Reading a nanobody interface on the chaperone FliS

The surface this nanobody covers is a largely helical face of FliS, a bacterial flagellar secretion chaperone. Leucines, a tyrosine and a histidine lie there among charged side chains. The binder is a single antibody domain of 112 residues, with three variable loops, CDR1 to CDR3, mounted on a framework.

Target sequence: MYKNSAASNYTTTSVSTADQGRLILICYDVAIKSCTMAKEFVQQKKHVERSKSLYKAQDAVTELMVALNMNKGGVIAKRLYSLYDYFNWRLSEANIKQDTRMIDEVLLHLKSLREAWVIAIDKVKKEKFDQAAPVQTLSFGLVG

Starting binder sequence: EVQLVESGGGLVQAGGSLRLSCVASGIILSDFFMAWYRQPPGNERDWVATIILGLELYADSVKGRFTVSRDNAKNTLYLQMNSLEPEDTATYYCWDPDNKIWGQGTLVTVSS

Predicted complex (target, then binder):
């Protein structure tokens, strides 16, 4: 009797350690903060600051893409890669069009995905404490 | 062969309701991410609603009036649109990022 959640299963297969999970959440936080700042700069008509903030958001999303293990992640890694690639494209469009609605679209999706990763990271912590050992195939800052 | 087909559009008066369908063929609709977009005449494509990881997200302009849902048995994504306004006039598309495909679109016209 399992309450099967595609979201829960999807995220838990991508995280195996608390340190790697923390790095994932840091990248999400950078992207979210940078998008929030970019919206303000659009409204203030601060073009250089807008572009810098959107590039920083895109860099954080790119870090998430690079960290994906396409060989071990299977369909889940491909789906995340495609979605992150779309976010980066959409942020480029937002920069060109100076359109806060496009930024909001990406921002809302990033917040929702972050919540899913928090759940997955908590599961990994609980399973590691109970000596279950799901293995993370992704790594930020430790790919070396 | 692999395609998304929207239907259910049409002419409706302000305050009315429509239900759009997006049927996938050649693929199974993703449980991960499916979205509705709309393109008003002469404008860029706007995000409307997403079903992602079992959650529903809505653009501010449609929140409370539109509901996205899916029926896995029918391989179909739905958009229930209530309290329609003339500003909702657009061609509505569903989008599947996994396969990088858009549907053909269905025109919704809301008259005042």
């Amino acid at each position: 009797m399992y309450k099967n959640s595609a979201a829960s299963n999807y995220t838990t297969t991508s995280v195996s350690t608390a340190d790697q999970g923390r790095l994932i959440l840091i990248c999400y936080d950078v992207a979210i903060k940078s998008c929030t700042m970019a919206k303000e700069f659009v409204q203030q008509k601060k073009h250089v600051e807008r572009s810098k903030s959107l590039y920083k958001a895109q860099d954080a999303v790119t870090e998430l893409m690079v960290a994906l293990n396409m060989n071990k992640g299977g369909v889940i890694a491909k789906r995340l890669y495609s979605l992150y690639d779309y976010f980066n494209w959409r942020l480029s469009e937002a920069n060109i069009k100076q359109d806060t609605r496009m930024i909001d679209e990406v921002l809302l999706h990033l917040k929702s995905l972050r919540e899913a990763w928090v759940i997955a990271i908590d599961k990994v912590k609980k399973e590691k404490f109970d000596q279950a050992a799901p293995v993370q195939t992704l790594s930020f800052g430790l790919v070396g | 062969e692999v395609q998304l087909v929207e239907s259910g559009g049409g002419l409706v008066q302000a305050g009315g309701s429509l239900r759009l369908s997006c049927v996938a063929s050649g693929i199974i609709l993703s449980d991960f991410f499916m979205a509705w977009y709309r393109q008003p005449p002469g404008n860029e494509r706007d995000w409307v609603a997403t079903i992602i990881l079992g959650l529903e997200l809505y653009a501010d302009s449609v929140k409370g009036r539109f509901t996205v849902s899916r029926d896995n048995a029918k391989n179909t994504l739905y958009l229930q649109m209530n309290s329609l306004e003339p500003e909702d006039t657009a061609t509505y598309y569903c989008w599947d990022p996994d396969n990088k495909i858009w549907g053909q679109g269905t025109l919704v016209t809301v008259s005042s």

Every structure here is predicted, and every outcome is computed from those structures rather than measured. Residues are numbered sequentially along each chain, not by an antibody scheme. Each variant is built from, and compared with, the best design so far, called the parent. All substitutions are in the binder.

At the outset, the binder's CDR1 lies near the target's Arg79 and Leu83, CDR2 near His109 and Leu113, and CDR3 near Arg79 and Tyr86. The framework joins in too, with Glu44 and Asp46 forming salt bridges to the target's Lys97 and Arg101.

Problem: Does Phe32Leu, in CDR1, strengthen the binder's predicted hold on the target?

Solution: No, predicted binding gets weaker. In the parent, Phe32 rests against the target's Arg79, Leu80 and Leu83, whereas the variant cannot be placed reliably. Leucine is still hydrophobic, so the likely loss is the broad, flat ring that spans these side chains. Phe32 stays.

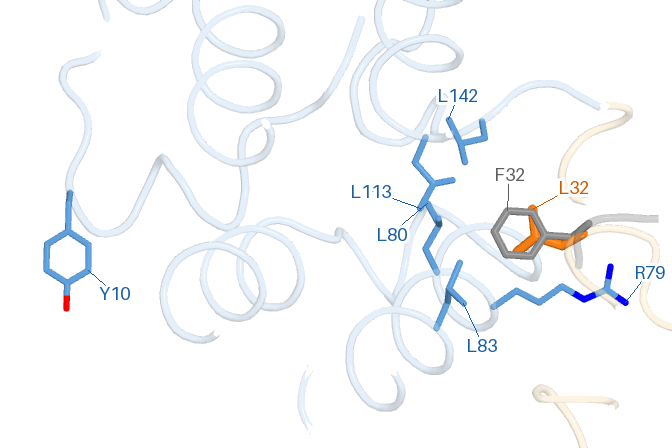
Phe32Leu near the target's Arg79, Leu80 and Leu83, with the old side chain in gray, the new one in orange and target residues in blue. Dashes in these pictures mark polar contacts in a single prediction; only those that persist from model to model count as bonds in the text.

Problem: Is the variant with Phe33Leu in CDR1 and Thr50Phe in CDR2 predicted to bind more strongly?

Solution: No, it appears to bind more weakly. The parent's Phe33 lies between the target's Leu83 and His109, and Thr50 hydrogen-bonds to that histidine. The variant has no dependable binding pose. It trades a ring for a smaller group and a hydroxyl for a bulky ring, and either change could be responsible.

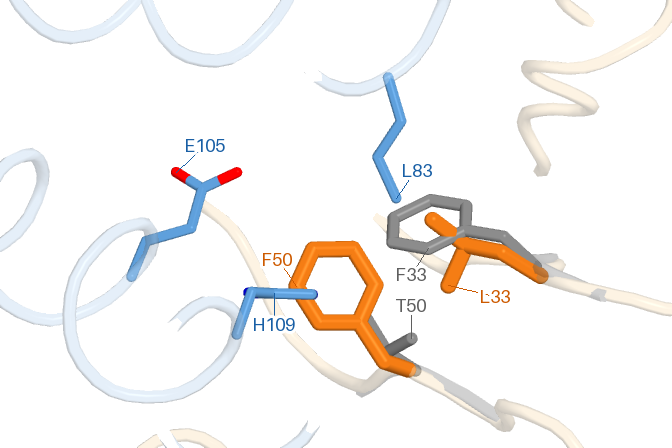
Thr50Phe and Phe33Leu, laid onto the parent's pose, with the target's Leu83, Glu105 and His109.

Problem: True or false: Leu53Tyr in CDR2, with Asp98Ser in CDR3, would favor predicted binding.

Solution: False; the pair is expected to disfavor it. Leu53 only grazes the target's Leu113, but Asp98 makes a salt bridge with the target's Arg79, which neutral serine cannot reproduce. That loss is a plausible cause, although the variant's placement is too uncertain to clear the tyrosine.

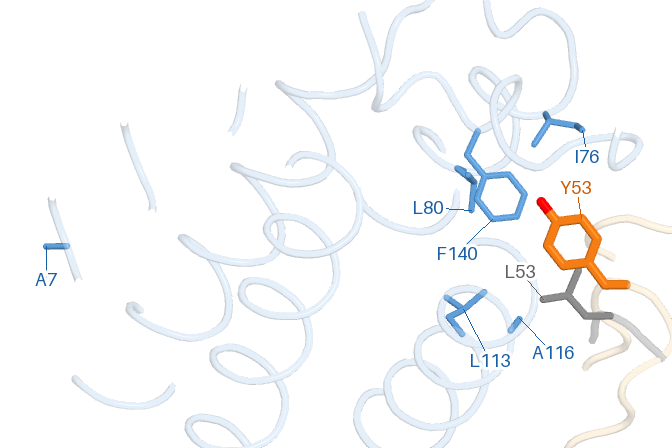
Leu53Tyr, with the target's Leu80, Leu113 and Ala116 among the residues drawn.

Problem: How does the variant with Ser30Gly and Phe33Gln, both in CDR1, compare with the parent in predicted affinity?

Solution: It falls short of the parent in the prediction, and no clear pose emerges. Ser30 has only a faint contact with the target's Arg79, though glycine could loosen the loop. Glutamine at 33 puts a polar amide where a ring meets the target's Leu83 and His109, probably a poor exchange. The starting design remains the parent.

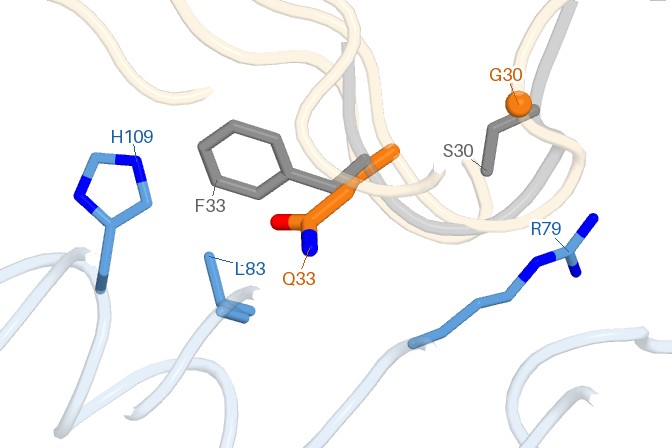
Phe33Gln and Ser30Gly, laid onto the parent's pose, with the target's Arg79, Leu83 and His109.

Problem: Rank Pro97Leu, in CDR3, against the parent: which is predicted to bind more strongly?

Solution: The variant appears far stronger. Proline just brushes the target's Ser82, while leucine settles against both Ser82 and Leu83. Elsewhere, the binder's Phe32 gains contact with the target's Ile76, though its Asp60 comes near the like-charged Asp104 of the target. Leucine probably extends the hydrophobic cover over this helix, and removing proline may also free the loop to adjust. Pro97Leu is carried forward.

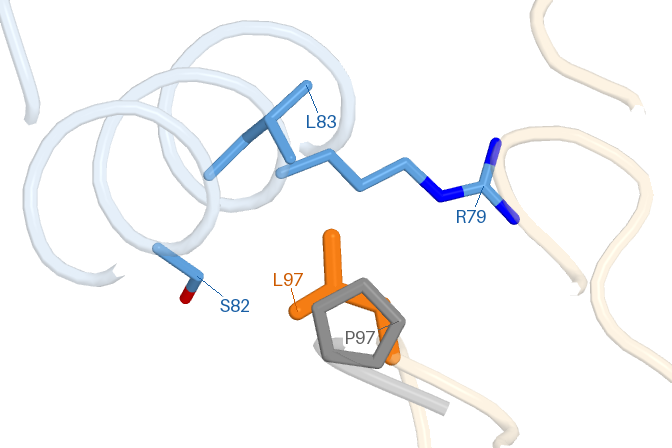
Pro97Leu beside the target's Arg79, Ser82 and Leu83.

Problem: Does Thr50Val, in CDR2, tighten the modelled grip on the target?

Solution: No, modelled binding gets much weaker, and the complex loses any well-defined arrangement. Valine has nearly the shape of threonine, but carries a methyl in place of the hydroxyl. This close comparison suggests that the hydrogen bond from Thr50 to the target's His109 matters, and that filling the space is not enough.

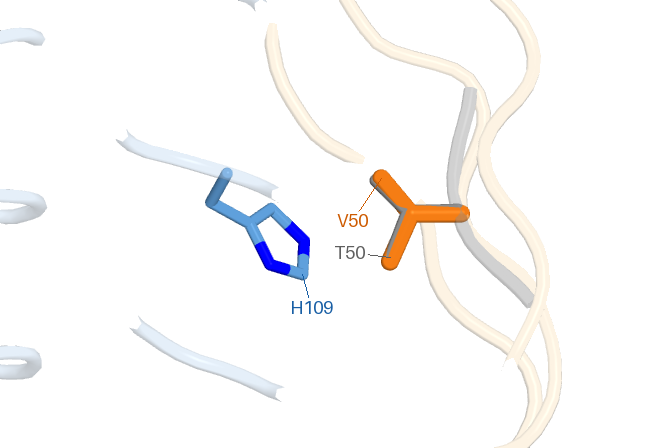
Thr50Val, laid onto the parent's pose, beside the target's His109.

Problem: Is the variant with Leu57Gln in CDR2 and Asp98Pro in CDR3 predicted to bind more strongly?

Solution: No, it appears to bind far more weakly. The parent's Leu57 leans on the target's His109 and Ser112, and glutamine makes that spot polar. Proline at 98 removes the charge that pairs with the target's Arg79 and constrains the backbone. With no trustworthy pose for the variant, the two effects cannot be separated.

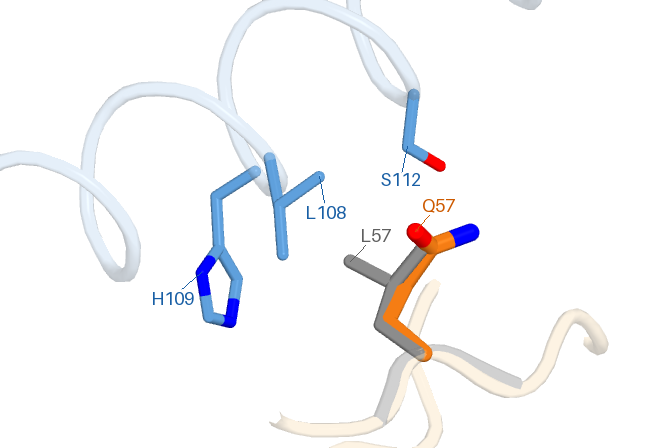
Leu57Gln, laid onto the parent's pose, with the target's Leu108, His109 and Ser112.

Problem: True or false: Leu53Glu with Leu57Phe, both in CDR2, would favor predicted binding.

Solution: False; this pair is expected to disfavor it. Phe57 keeps the leucine's contacts with the target's His109 and Ser112, but Glu53 gives up light contacts with Leu113 and Ala116 and finds no lasting partner. The binder's Phe33 gains the target's Tyr86, while Phe32 loses Ile76 and Ile52 loses Leu113. A charge near hydrophobic surface, or a larger ring, may be shifting the fit.

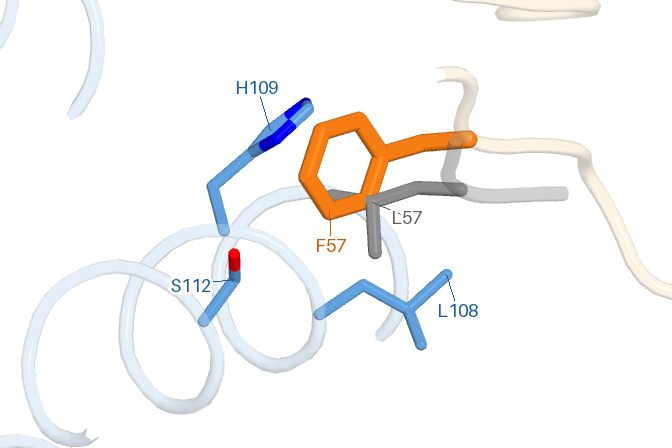
Leu57Phe beside the target's Leu108, His109 and Ser112.

Problem: How do Phe32Glu in CDR1 and Leu97Asp in CDR3, taken together, compare with the parent in predicted affinity?

Solution: The variant falls far short in the prediction and cannot be positioned with confidence. The parent's Phe32 and Leu97 together cover the target's Ile76, Arg79, Leu80, Ser82 and Leu83. Acids might seem suited to the arginine, but much of this patch is hydrophobic, and burying carboxylates against it is probably costly.

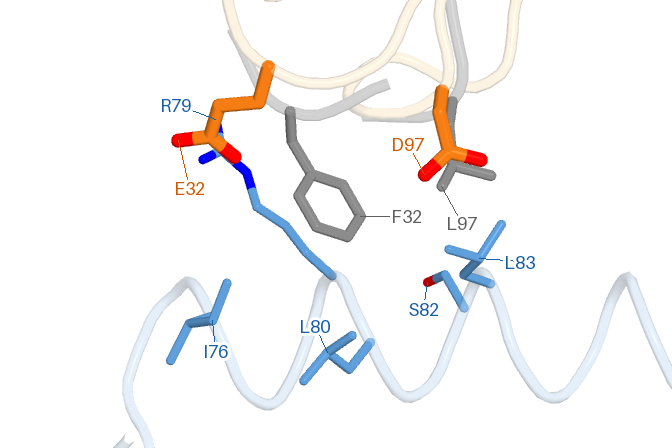
Phe32Glu and Leu97Asp, laid onto the parent's pose, with the target's Ile76, Arg79, Leu80, Ser82 and Leu83.

Problem: Rank the variant with Phe33Tyr in CDR1 and Leu97Phe in CDR3 against the parent: which is expected to bind more strongly?

Solution: The parent is expected to bind much more strongly. Its Phe33 and Leu97 both meet the target's Leu83, and each substitution adds bulk there, as a hydroxyl or a whole ring. Crowding is a reasonable guess, but the variant's pose is too doubtful to confirm it.

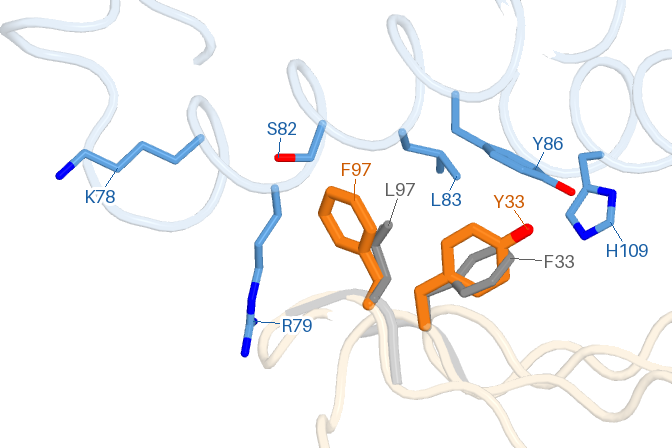
Leu97Phe and Phe33Tyr, laid onto the parent's pose, with the target's Ser82, Leu83, Tyr86 and His109.

Problem: Do Leu97Glu and Asp98Ser, both in CDR3, strengthen predicted binding?

Solution: No, predicted binding gets far weaker, with no settled pose. In effect, the negative charge moves one position along the loop. That removes both the leucine against the target's Ser82 and Leu83 and the aspartate paired with Arg79. An acid merely near the arginine does not seem to compensate.

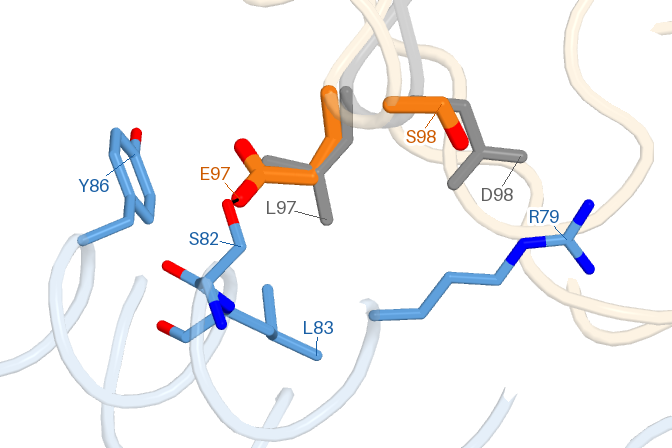
Leu97Glu and Asp98Ser near the target's Arg79, Ser82, Leu83 and Tyr86.

Problem: Is the Tyr58Gly variant, altered in CDR2, predicted to bind more strongly?

Solution: No, it appears to bind more weakly. Position 58 makes only glancing contact with the target's Leu108, before and after, so the contacts do not explain the result. Glycine may leave this stretch of backbone too flexible.

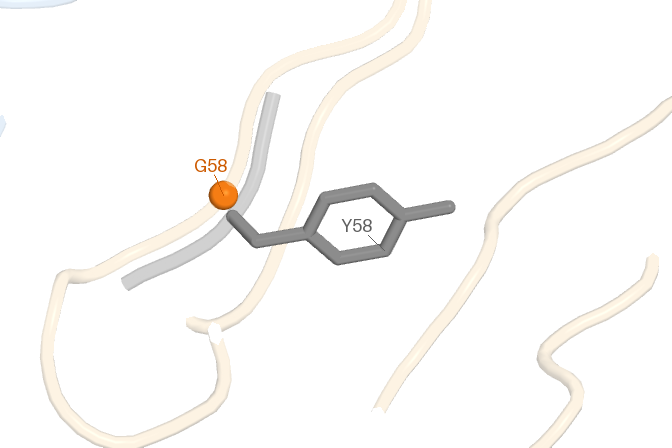
Tyr58Gly, with no target residue close enough to be drawn.

Problem: True or false: Tyr58Arg, at the same CDR2 position, would favor predicted binding.

Solution: False; predicted binding is essentially unaffected. Arginine skims the target's Leu108 just as tyrosine does. Since two quite different side chains serve and glycine does less well, this position may support the binder's own shape more than it recognizes the target. The parent keeps Tyr58.

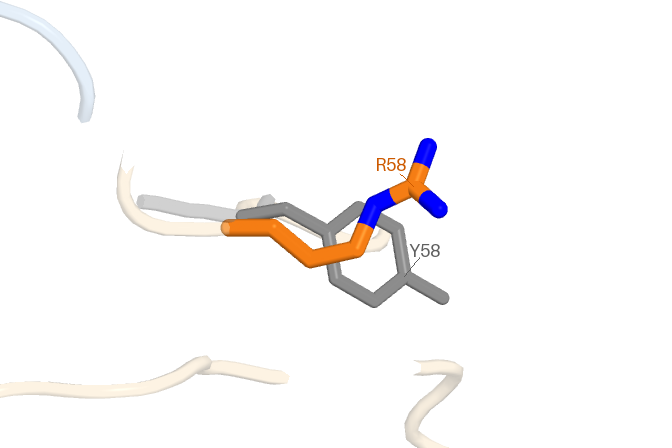
Tyr58Arg, with no target residue near enough to appear.

Problem: How does the variant with Leu53Asn and Leu57Val, both in CDR2, compare with the parent in predicted affinity?

Solution: It outperforms the parent by a wide predicted margin. Asn53 trades faint contacts with the target's Leu113 and Ala116 for firmer contact with Leu142, near the end of the target chain. Val57 keeps His109 and moves from Ser112 to Leu108. The binder's Leu55 now meets the target's Ser112, and Leu97 reaches Tyr86. The more compact side chains may let CDR2 seat better, though neither can be credited alone. Both are carried forward.

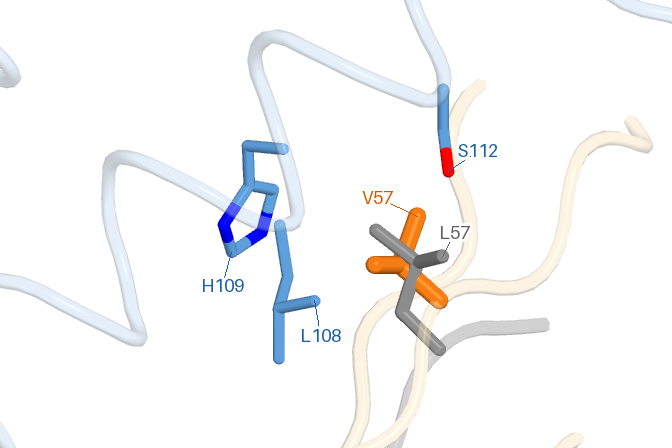
Leu57Val beside the target's Leu108, His109 and Ser112.

Problem: Rank the variant with Phe33Thr in CDR1 and Gly54Met in CDR2 against the parent: which is predicted to bind more strongly?

Solution: The parent appears far stronger. Thr33 loses the target's His109 and only brushes Arg79 and Leu83. Met54 lacks the backbone hydrogen bond that glycine makes with the target's Leu142, merely grazing it and Val143. The binder's Phe32 also leaves Arg79 and Leu83, and Asp98 loses its salt bridge. New backbone hydrogen bonds from the binder's Ser30 and Asp31 to Arg79, and contact between Ile52 and Leu83, apparently do not repay these losses.

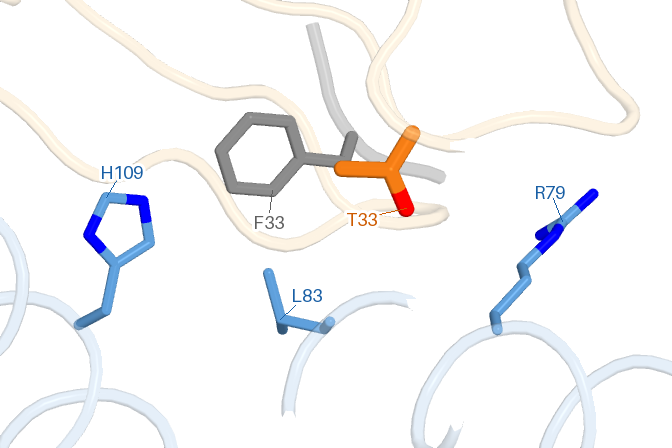
Phe33Thr with the target's Arg79, Leu83 and His109.

Problem: Does Ile52Leu, in CDR2, strengthen the computed hold on the target?

Solution: No, computed binding stays roughly where it was. Leucine keeps the contact with the target's Leu113 and adds Leu83. The binder's Phe32 picks up the target's Leu80, while Leu97 lets go of Tyr86. Either branched hydrophobic side chain seems to suit this spot, and Ile52 stays.

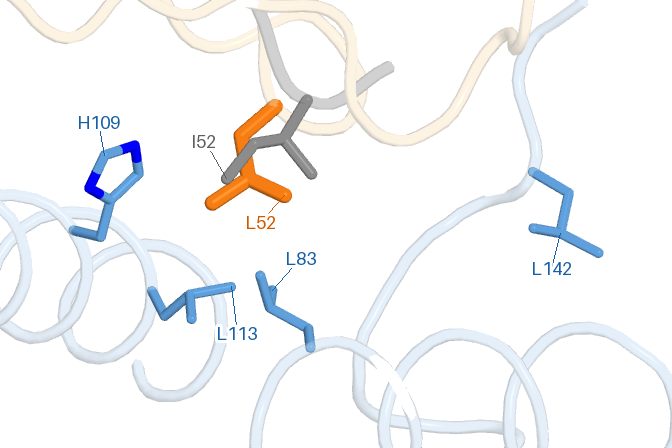
Ile52Leu with the target's Leu83, His109, Leu113 and Leu142.

Problem: Is the variant with Met34Val in CDR1 and Leu55Lys in CDR2 predicted to bind more strongly?

Solution: Yes, it appears to bind more strongly. Position 34 has no consistent target contact in either form. Lys55 keeps just a light touch on the target's Ser112, losing the leucine's packing and backbone hydrogen bond with Leu142. The binder's Phe32 gains the target's Phe140, Leu97 shifts from Tyr86 to Arg79, Val57 loses His109, and Glu44 nears the like-charged Glu93. These mixed changes offer no clear explanation for the gain. Both substitutions enter the parent.

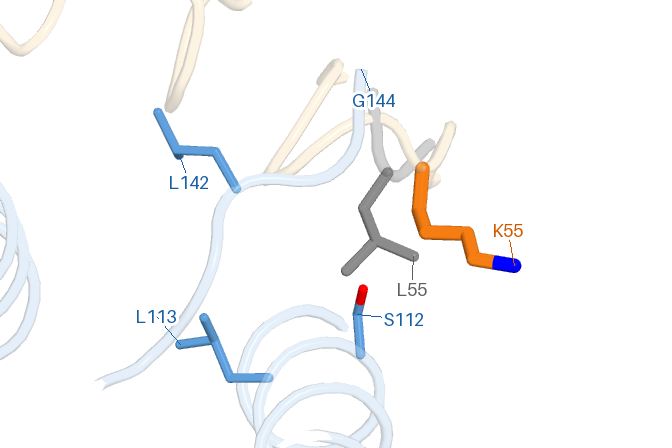
Leu55Lys with the target's Ser112, Leu113 and Leu142.

Problem: True or false: Phe32Tyr with Phe33Met, both in CDR1, would favor predicted binding.

Solution: False; the pair is expected to disfavor it strongly. Tyr32 retains the target's Arg79 but loses Ile76, Leu83 and Phe140. Met33 keeps Leu83 but loses His109. The hydroxyl may fit poorly among hydrophobic neighbors, and a flexible chain may be a poor stand-in for a ring. Both phenylalanines stay.

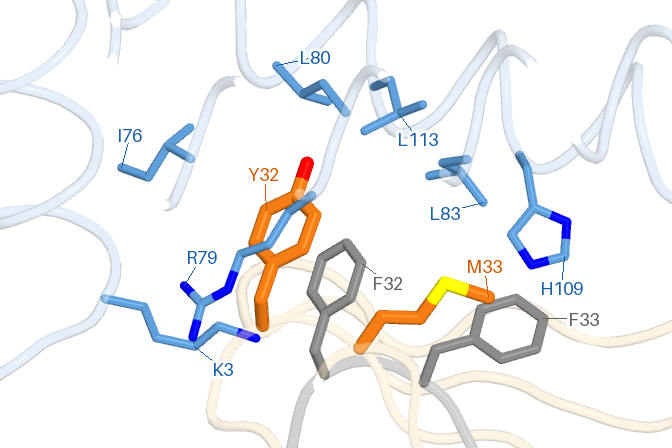
Phe32Tyr and Phe33Met with the target's Ile76, Arg79, Leu83 and His109.

The best design overall carries Met34Val, Leu53Asn, Leu55Lys, Leu57Val and Pro97Leu. It is predicted to bind far better than the starting design, and its interface is modelled with confidence.

Final binder sequence: EVQLVESGGGLVQAGGSLRLSCVASGIILSDFFVAWYRQPPGNERDWVATIINGKEVYADSVKGRFTVSRDNAKNTLYLQMNSLEPEDTATYYCWDLDNKIWGQGTLVTVSS

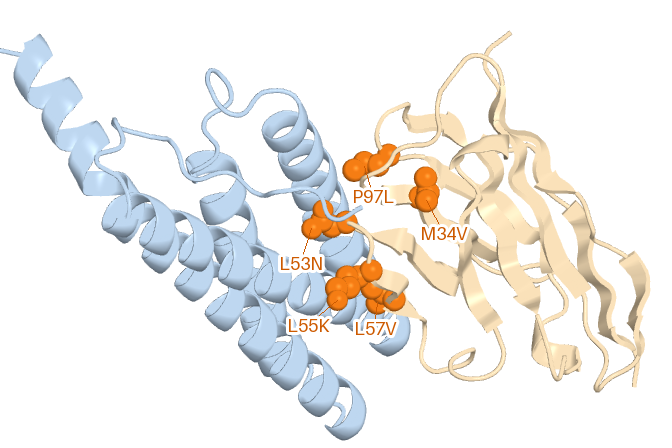
The whole final complex, with the target in pale blue, the binder in pale orange and the side chains that differ from the start as orange spheres.

The predictions favor a binder that covers the target's Ile76, Arg79 and Leu83 with well-fitted hydrophobic side chains: phenylalanine at 32, leucine at 97, and a second phenylalanine at 33 reaching across to His109. They also favor specific polar partners, namely the Thr50 hydroxyl for the target's His109 and Asp98 for its Arg79, which the binder's Asp31 also pairs with in the final model. The evidence is most direct at 32, 50 and 97, since 33 and 98 change only alongside other positions.

In CDR2, the predictions accept isoleucine or leucine at 52 against the target's Leu113, and prefer compact Asn53 and Val57 as a pair, which end up against the target's Phe140 and Leu108. The binder's Tyr37, Trp47, Glu44 and Asp46 supply hydrogen bonds, packing and salt bridges from the framework, but no variant tests them.

The predictions disfavor variants that replace either CDR1 phenylalanine, even conservatively, put acids or extra bulk over the target's Leu83, remove the hydroxyl at 50 or the charge at 98, or place glycine at 58.